Minibinder replacements against thymidylate synthase

The target is thymidylate synthase from Alphaproteobacteria.

Target sequence: MVYSVSNPAAKTAGDEALYAAFDAFAANTGIGTTTTVANTIFPLEVYRKFGRGGLYERYDAEILPMVRTQWGTYFDRMIRRRDFKGKPLLMKTGEPVNPLDIVVEKLARRAATARGAKNHYEIPITDEAFEISTYLPERDCKLSRGGPCLSHLSFKVDHAGALRLTAIYRSHYYVERALGNLLGLARLQAFVAVEAGLDIGPLTCIALRAHLEPNLQGEDGGAVSAFLKAQGV

Starting binder: SVREIAKKIFRSDYSNVSFEELEKEVEEVLKDAEKEKNDDFAIAVALFLIDELMEFAEDNPEDKEKAKKIIAKVMKILIEAMFRKN

Co-folded model of the target and the binder:
């Protein structure tokens, strides 16, 4: 499942979130907002231009200063751990601590080990999960809006070598931004899968508090259906 | 294979193609992904194609309405795959 809502009163919340996401897209002005949201999670153009090897430093130096909010971006929080002054924490090698690249490295090593074991004797691929927190309580408790809505990422490889990504939104998940969030998460999942040599598996988005802005309330599937019909679909 | 299709799509640069070239690529990718018979992959491919078409529409305003028509087709495929999986 691509998304879920934890509120028990929301027996139709999954349908509402889906329609709200596509209603926001159906608005002619929604394309720019959708791509902007996706870029906060994974900057696909930077990856395509510079590859994995150039992605992190180019984003940190050149993109983040132009696009950051008060708390930064989700991608920045995946690739850096920063002190209170915004300086990247460093490993002993002098390289910045990069949680995302550590996950890719660990998954790539396990994928390579699994292939080698298959040639000589079997070592089963276990249900291992790798975690990245994008909400940092020590840093974020002072923010006026309560910090980033996307709080946590979990990467898990199943027995077939398919990469599952689960994303947890802990605060005010705005359903009108759901498509941009889905696109960004799909980019991130594909990046990790491609760089680690894994297949793409399920993408799950869990929203602990889902909110629907008033502009999208009161519509069932009508706006999405009307858009599809107007486009000849 | 799923991995090879994903590598091709994820690493491709569509910034300098015409709308007609992009439309043709979208149809080929959808056809190739359908052959894999994998709903998780089909959903991922549909999301990627919507993403590329949105970026194209942003960069090419003269083709925006044509891009939206293809986006609508891919969105229908995405919605059907999501409901089929559930």

All structures and binding effects described here are predicted by computation, and none is measured.

Candidate 1 makes the binder replacements I71->M and K73->M, and the predicted effect is negative. M71 lies against target F25 as the isoleucine does, but M73 gives up the lysine's contact with target V233. Binder R11 also loses its hydrogen bond to target Y47, and binder D51 its contact with target L183. The starting design remains the parent.

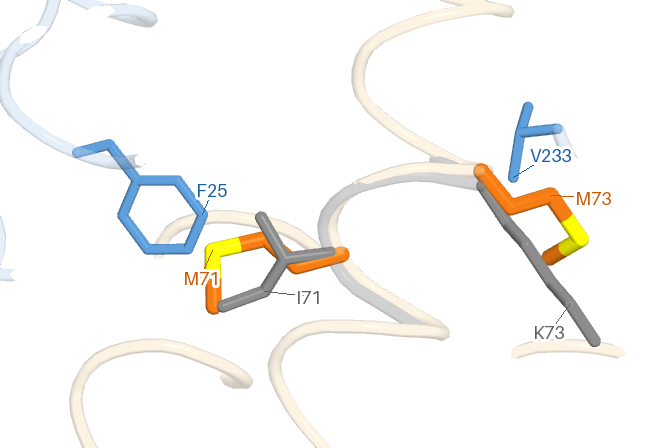
I71->M and K73->M with target F25 and V233, showing old side chains in gray, new ones in orange and target residues in blue. Throughout, dashed lines are the polar contacts of just the one model drawn; the description keeps to bonds found in a majority of the models.

Candidate 2, with D40->Y and A72->L, is much less likely to bind, by the model. In the binder's third helix, Y40 loses the aspartate's contacts with target G201 and P202. In the fourth, L72 meets target A26 instead of F227, Q231 and V233. The binder settles differently, perhaps to accommodate the added bulk, and the pair is dropped.

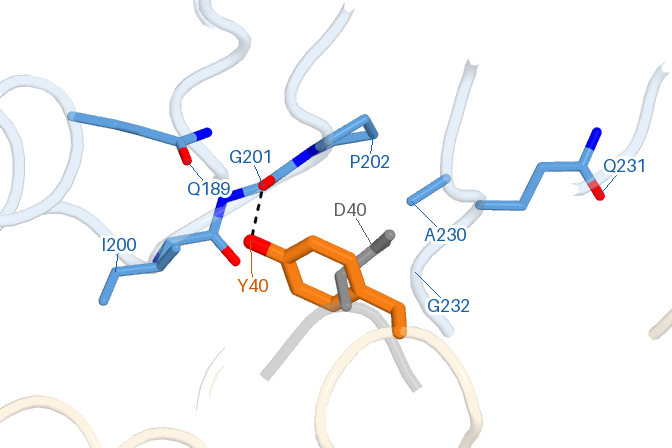
D40->Y with nearby target residues, including I200, G201 and P202.

Candidate 3 combines A6->Q and L47->A and is predicted to be strongly deleterious. Q6, in the first helix, gains hydrogen bonds to the backbone of target L198 and I200. A47, however, hardly reaches target L183 and A186, which the leucine covers. The new polar bonds may not repay the lost hydrophobic contact, though neither replacement is tried alone. The parent is unchanged.

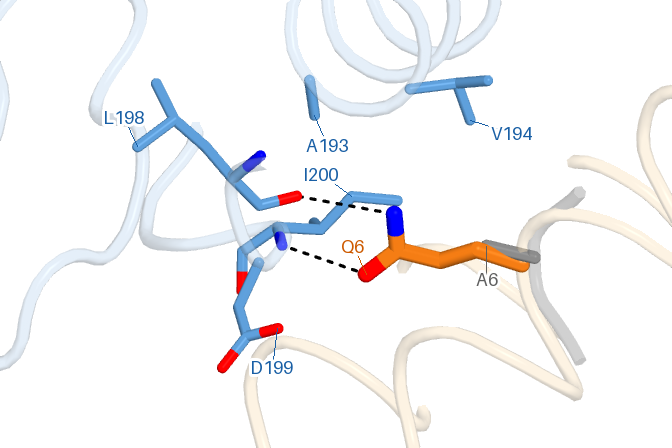
A6->Q with target V194, L198, D199 and I200.

Candidate 4 carries S12->K alone, and the predicted effect is positive. This loop position bonds to target R48 through its backbone with either side chain. The new contacts are nearby: binder R11 rests against target Y47, and binder Y14 against target R48. The lysine may therefore act indirectly, by seating the loop better. This candidate becomes the parent.

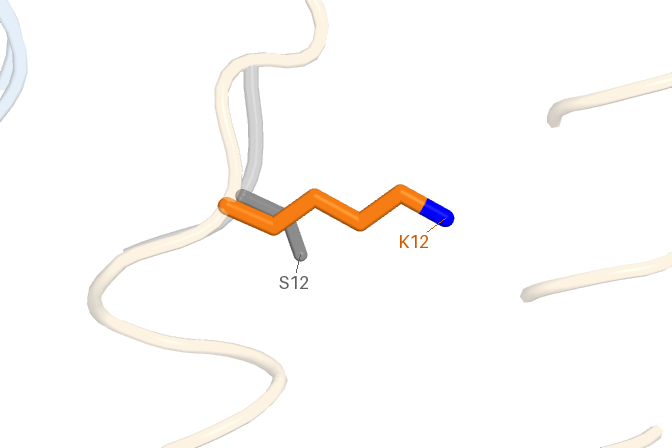
S12->K, with no target residue near enough to be drawn.

Candidate 5 introduces F10->W and E58->D, with a large negative predicted effect. Binder F10 sits among target F42, L44, Y47, R187, A190 and F191. Tryptophan keeps most of these neighbors but loses F42 and the backbone hydrogen bond to target R48, which suggests that the pocket suits the smaller ring. The shorter D58 also loses the glutamate's hydrogen bond to target T35. Neither is kept.

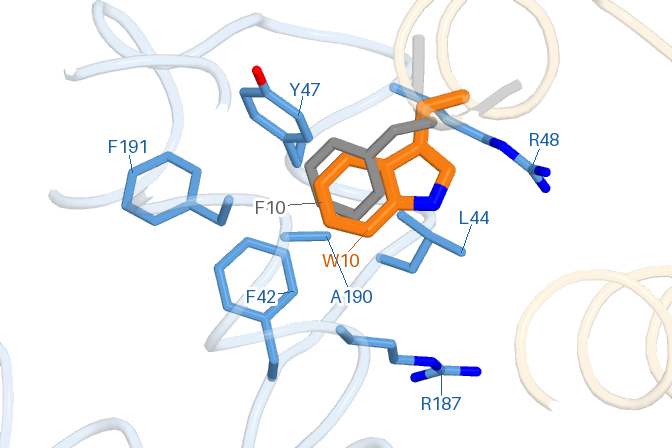
F10->W among target F42, L44, Y47, R48, R187, A190 and F191.

With K12->Y and M75->S, candidate 6 is far less likely to bind, by the model. Y12 preserves the backbone bond to target R48. Binder M75 spans target F22 and F25, whereas serine reaches only F22. A small polar group is a plausible mismatch for this aromatic surface, but giving up K12 may cost something too. Both are discarded.

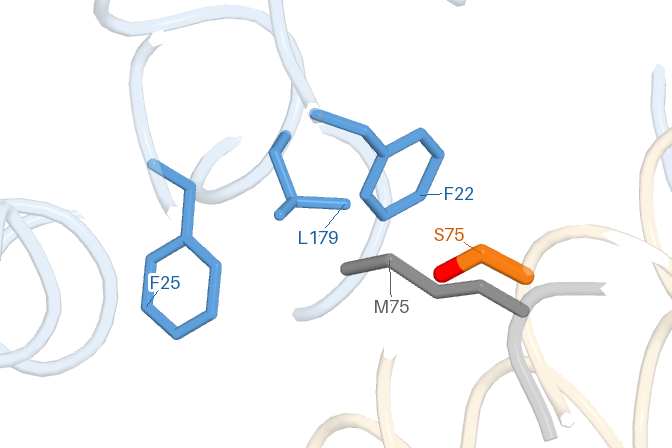
M75->S with target F22, F25 and L179.

Candidate 7 has V2->P and D40->P, a pair predicted to be deleterious. P2 loses the valine's contact with target D199, and P40 meets target P8 instead of G201 and P202 as the binder changes orientation. Both sites are helical, so proline's constrained backbone may contribute. The parent stays as it is.

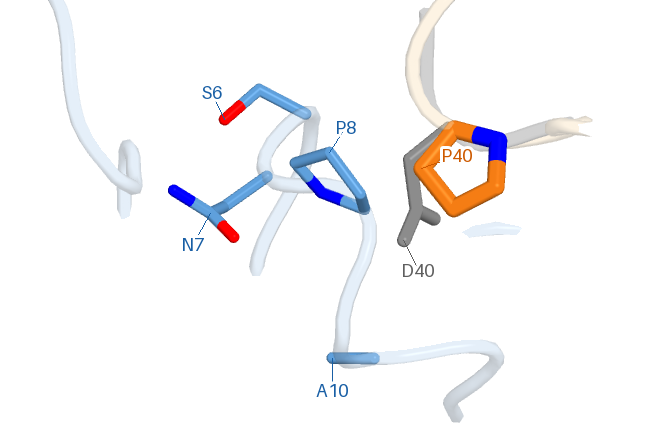
D40->P with target S6, N7, P8 and A10, with the old binder overlaid on the new pose.

For candidate 8, L47->I and M54->L, the predicted effect is strongly negative. I47 keeps target L183 but trades A186 for L182. Binder M54 reaches target F25, I31, T34 and L179, of which leucine retains only F25. Both replacements stay hydrophobic, so shape is the likely problem, and neither is carried forward.

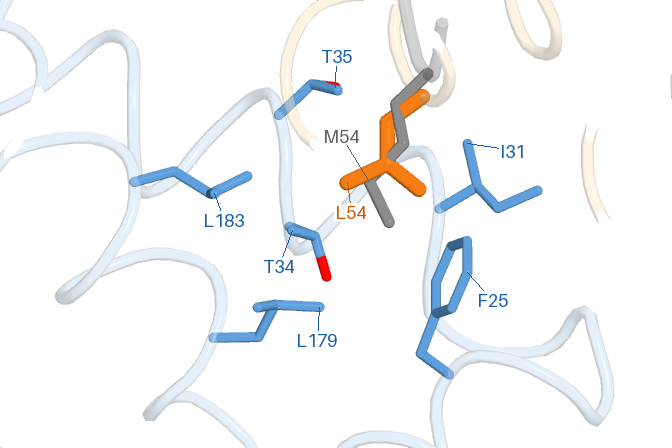
M54->L with target F25, I31, T34 and L179.

Candidate 9 makes the single replacement E58->Y and is predicted to be neutral. The hydrogen bond to target T35 gives way to a contact with target G32. That bond thus seems dispensable, which points toward F10->W as the larger problem in candidate 5. The parent keeps E58.

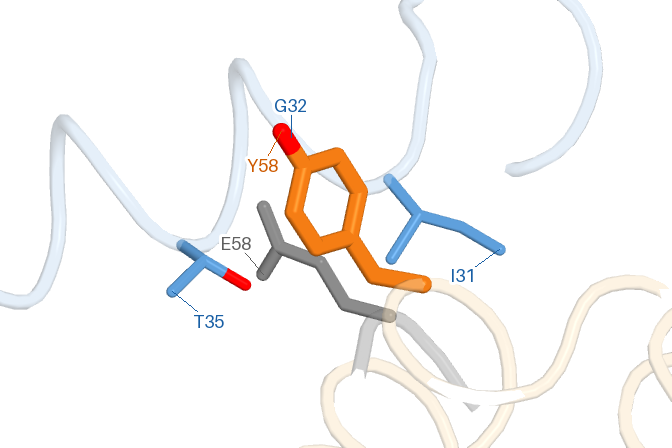
E58->Y with target I31, G32 and T35.

Candidate 10 pairs A72->L with F83->K and is more likely to bind, by the model. In this parent A72 has no stable target partner, and L72 only grazes target F25. Position 83 brushes target Y19 with either side chain, while binder K68 gains contact with target F25. These small changes do not clearly explain the result, but L72 is evidently acceptable here, which casts suspicion on D40->Y in candidate 2. Both replacements enter the parent.

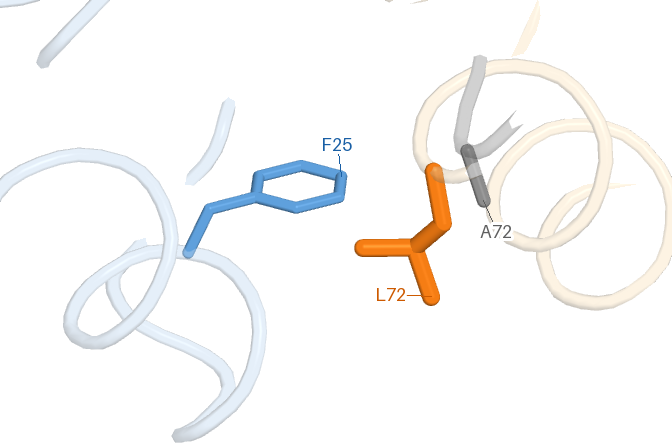
A72->L beside target F25.

In candidate 11, M54->I and K66->E leave predicted binding about the same. I54 keeps target F25, I31 and T34 and loses only L179, so it preserves more of the methionine's contacts than leucine does. Position 66 has no lasting target contact with either charge. The parent is retained.

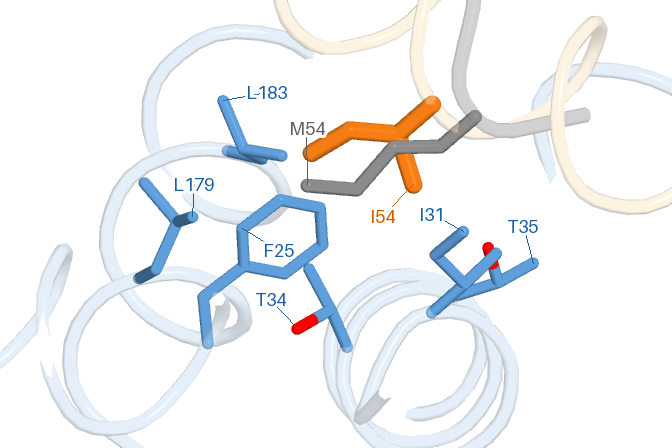
M54->I with target F25, I31, T34 and L179.

Candidate 12 contains K7->E and K85->M, and the model makes it much less likely to bind. E7 touches target V194 as the lysine does, M85 loses a faint contact with target P202, and binder Y14 leaves target R48. The contacts explain little of so large a drop. One possibility is that a negative charge at position 7 is unwelcome near target E195 and D199. Both lysines stay.

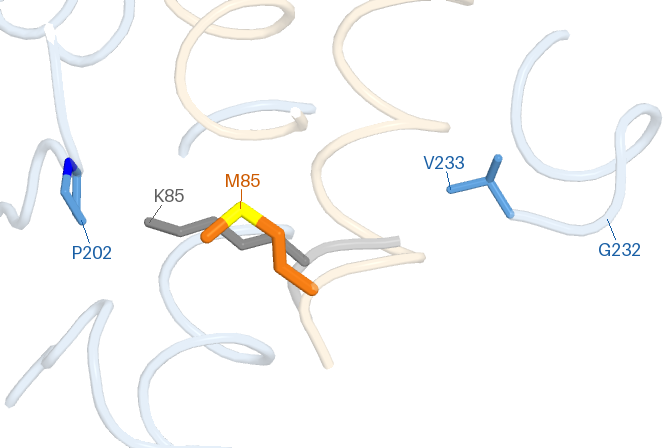
K85->M with target P202, G232 and V233.

Candidate 13, F48->Y with K83->I, is predicted to be highly deleterious. Y48 still faces target A186 and A190, and I83 makes contact with target D15 and Y19. The binder moves, however, with its F10 losing target F42 and its R11 losing the hydrogen bond to target Y47. An added hydroxyl may fit poorly against the small nonpolar alanines, although I83 could share the cost. The pair is set aside.

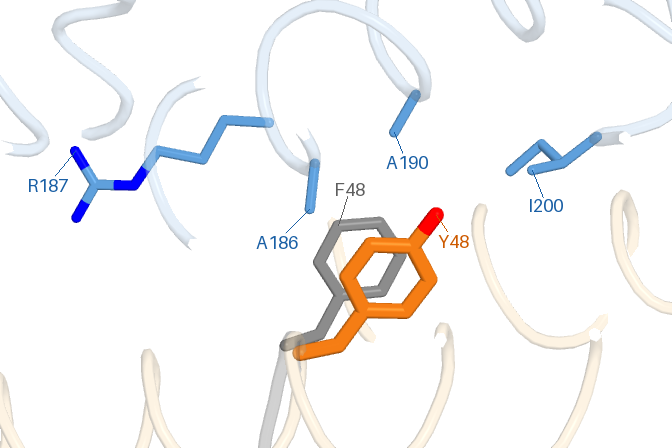
F48->Y with target A186, R187, A190 and I200.

The replacements in candidate 14 are M82->T and K83->H, and their predicted effect is neutral. T82 loses the methionine's contacts with target D15 and L18, and H83 skims target D15 instead of Y19. This end of the fourth helix appears to tolerate some loss of contact. The parent does not change.

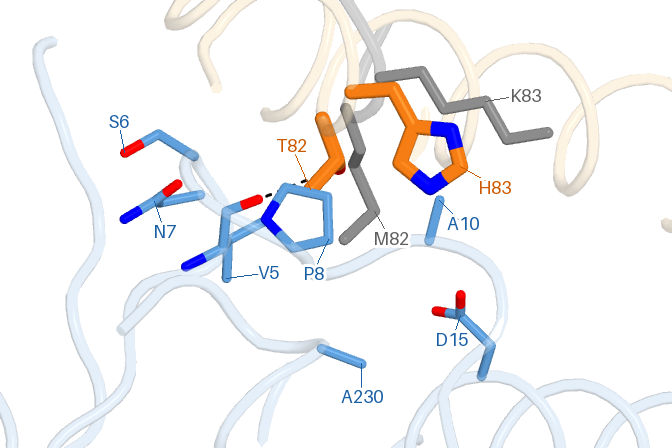
M82->T and K83->H with nearby target residues, including P8, A10 and D15.

Candidate 15 tries E58->N, which is predicted to make no real difference. In this parent the glutamate lies only loosely against target I31, G32 and T35, and asparagine settles on I31. As with tyrosine, the result suggests a permissive position, and E58 is kept.

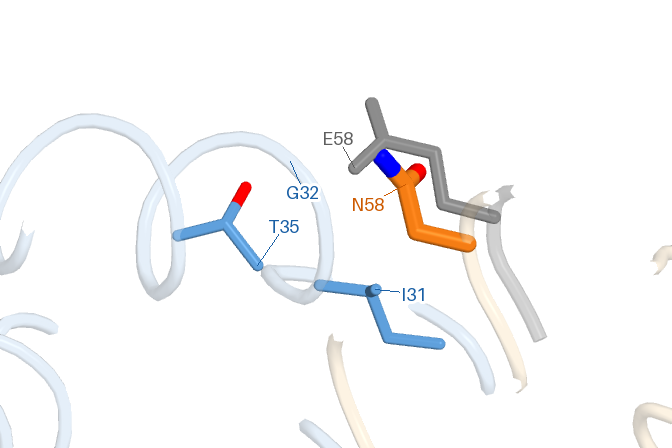
E58->N with target I31, G32 and T35.

Candidate 16 joins F48->L with M54->I and is predicted to be beneficial. L48 covers target A186 and A190 as the phenylalanine does, with less bulk. I54 keeps target F25 and T34 but not I31 or L179, and binder K68 leaves target F25. Since M54->I is neutral alongside K66->E, a better fit of leucine at position 48 is the likelier source of the gain, though it is never tried alone. Both replacements are kept.

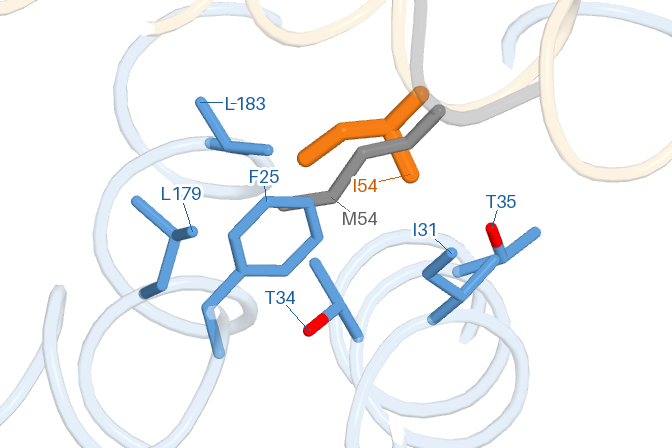
M54->I with target F25, I31, T34 and L179.

Candidate 16 is the best design overall. It carries S12->K, F48->L, M54->I, A72->L and F83->K, has a confidently modelled interface, and is predicted to be far more likely to bind than the starting design.

Final binder: SVREIAKKIFRKDYSNVSFEELEKEVEEVLKDAEKEKNDDFAIAVALLLIDELIEFAEDNPEDKEKAKKIILKVMKILIEAMKRKN

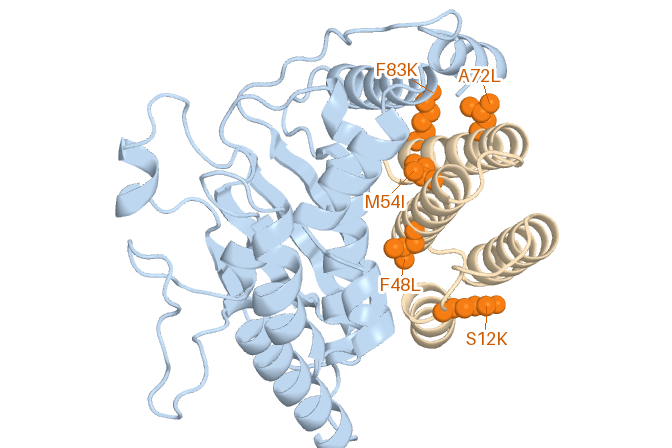
The final complex, with the target in pale blue, the binder in pale orange and the side chains that differ from the start as orange spheres.

Against this target, the predictions favor a well-fitted hydrophobic core. It has phenylalanine at binder position 10, in the pocket lined by target F42, L44, Y47 and F191, and leucines at binder 47 and 48, over target L183, A186 and A190. On the target surface around F22 and F25, the favored binder residues are isoleucine or methionine at 54, isoleucine at 71 and methionine at 75. Much of this evidence comes from paired replacements, so individual preferences are inferred.

Around the core, the best design retains modelled salt bridges from binder R3 to target D199, R11 to E195, E52 to R48, and D51 and E55 to R187. The predictions favor lysine over serine at binder 12, whose backbone bonds to target R48, and leave some freedom at binder 58, 66 and 82. They disfavor the candidates that enlarge binder F10, shrink L47 or M75, combine I47 with L54, put tyrosine at 48, replace D40 with tyrosine or proline, or remove the lysines at 7 and 85 together.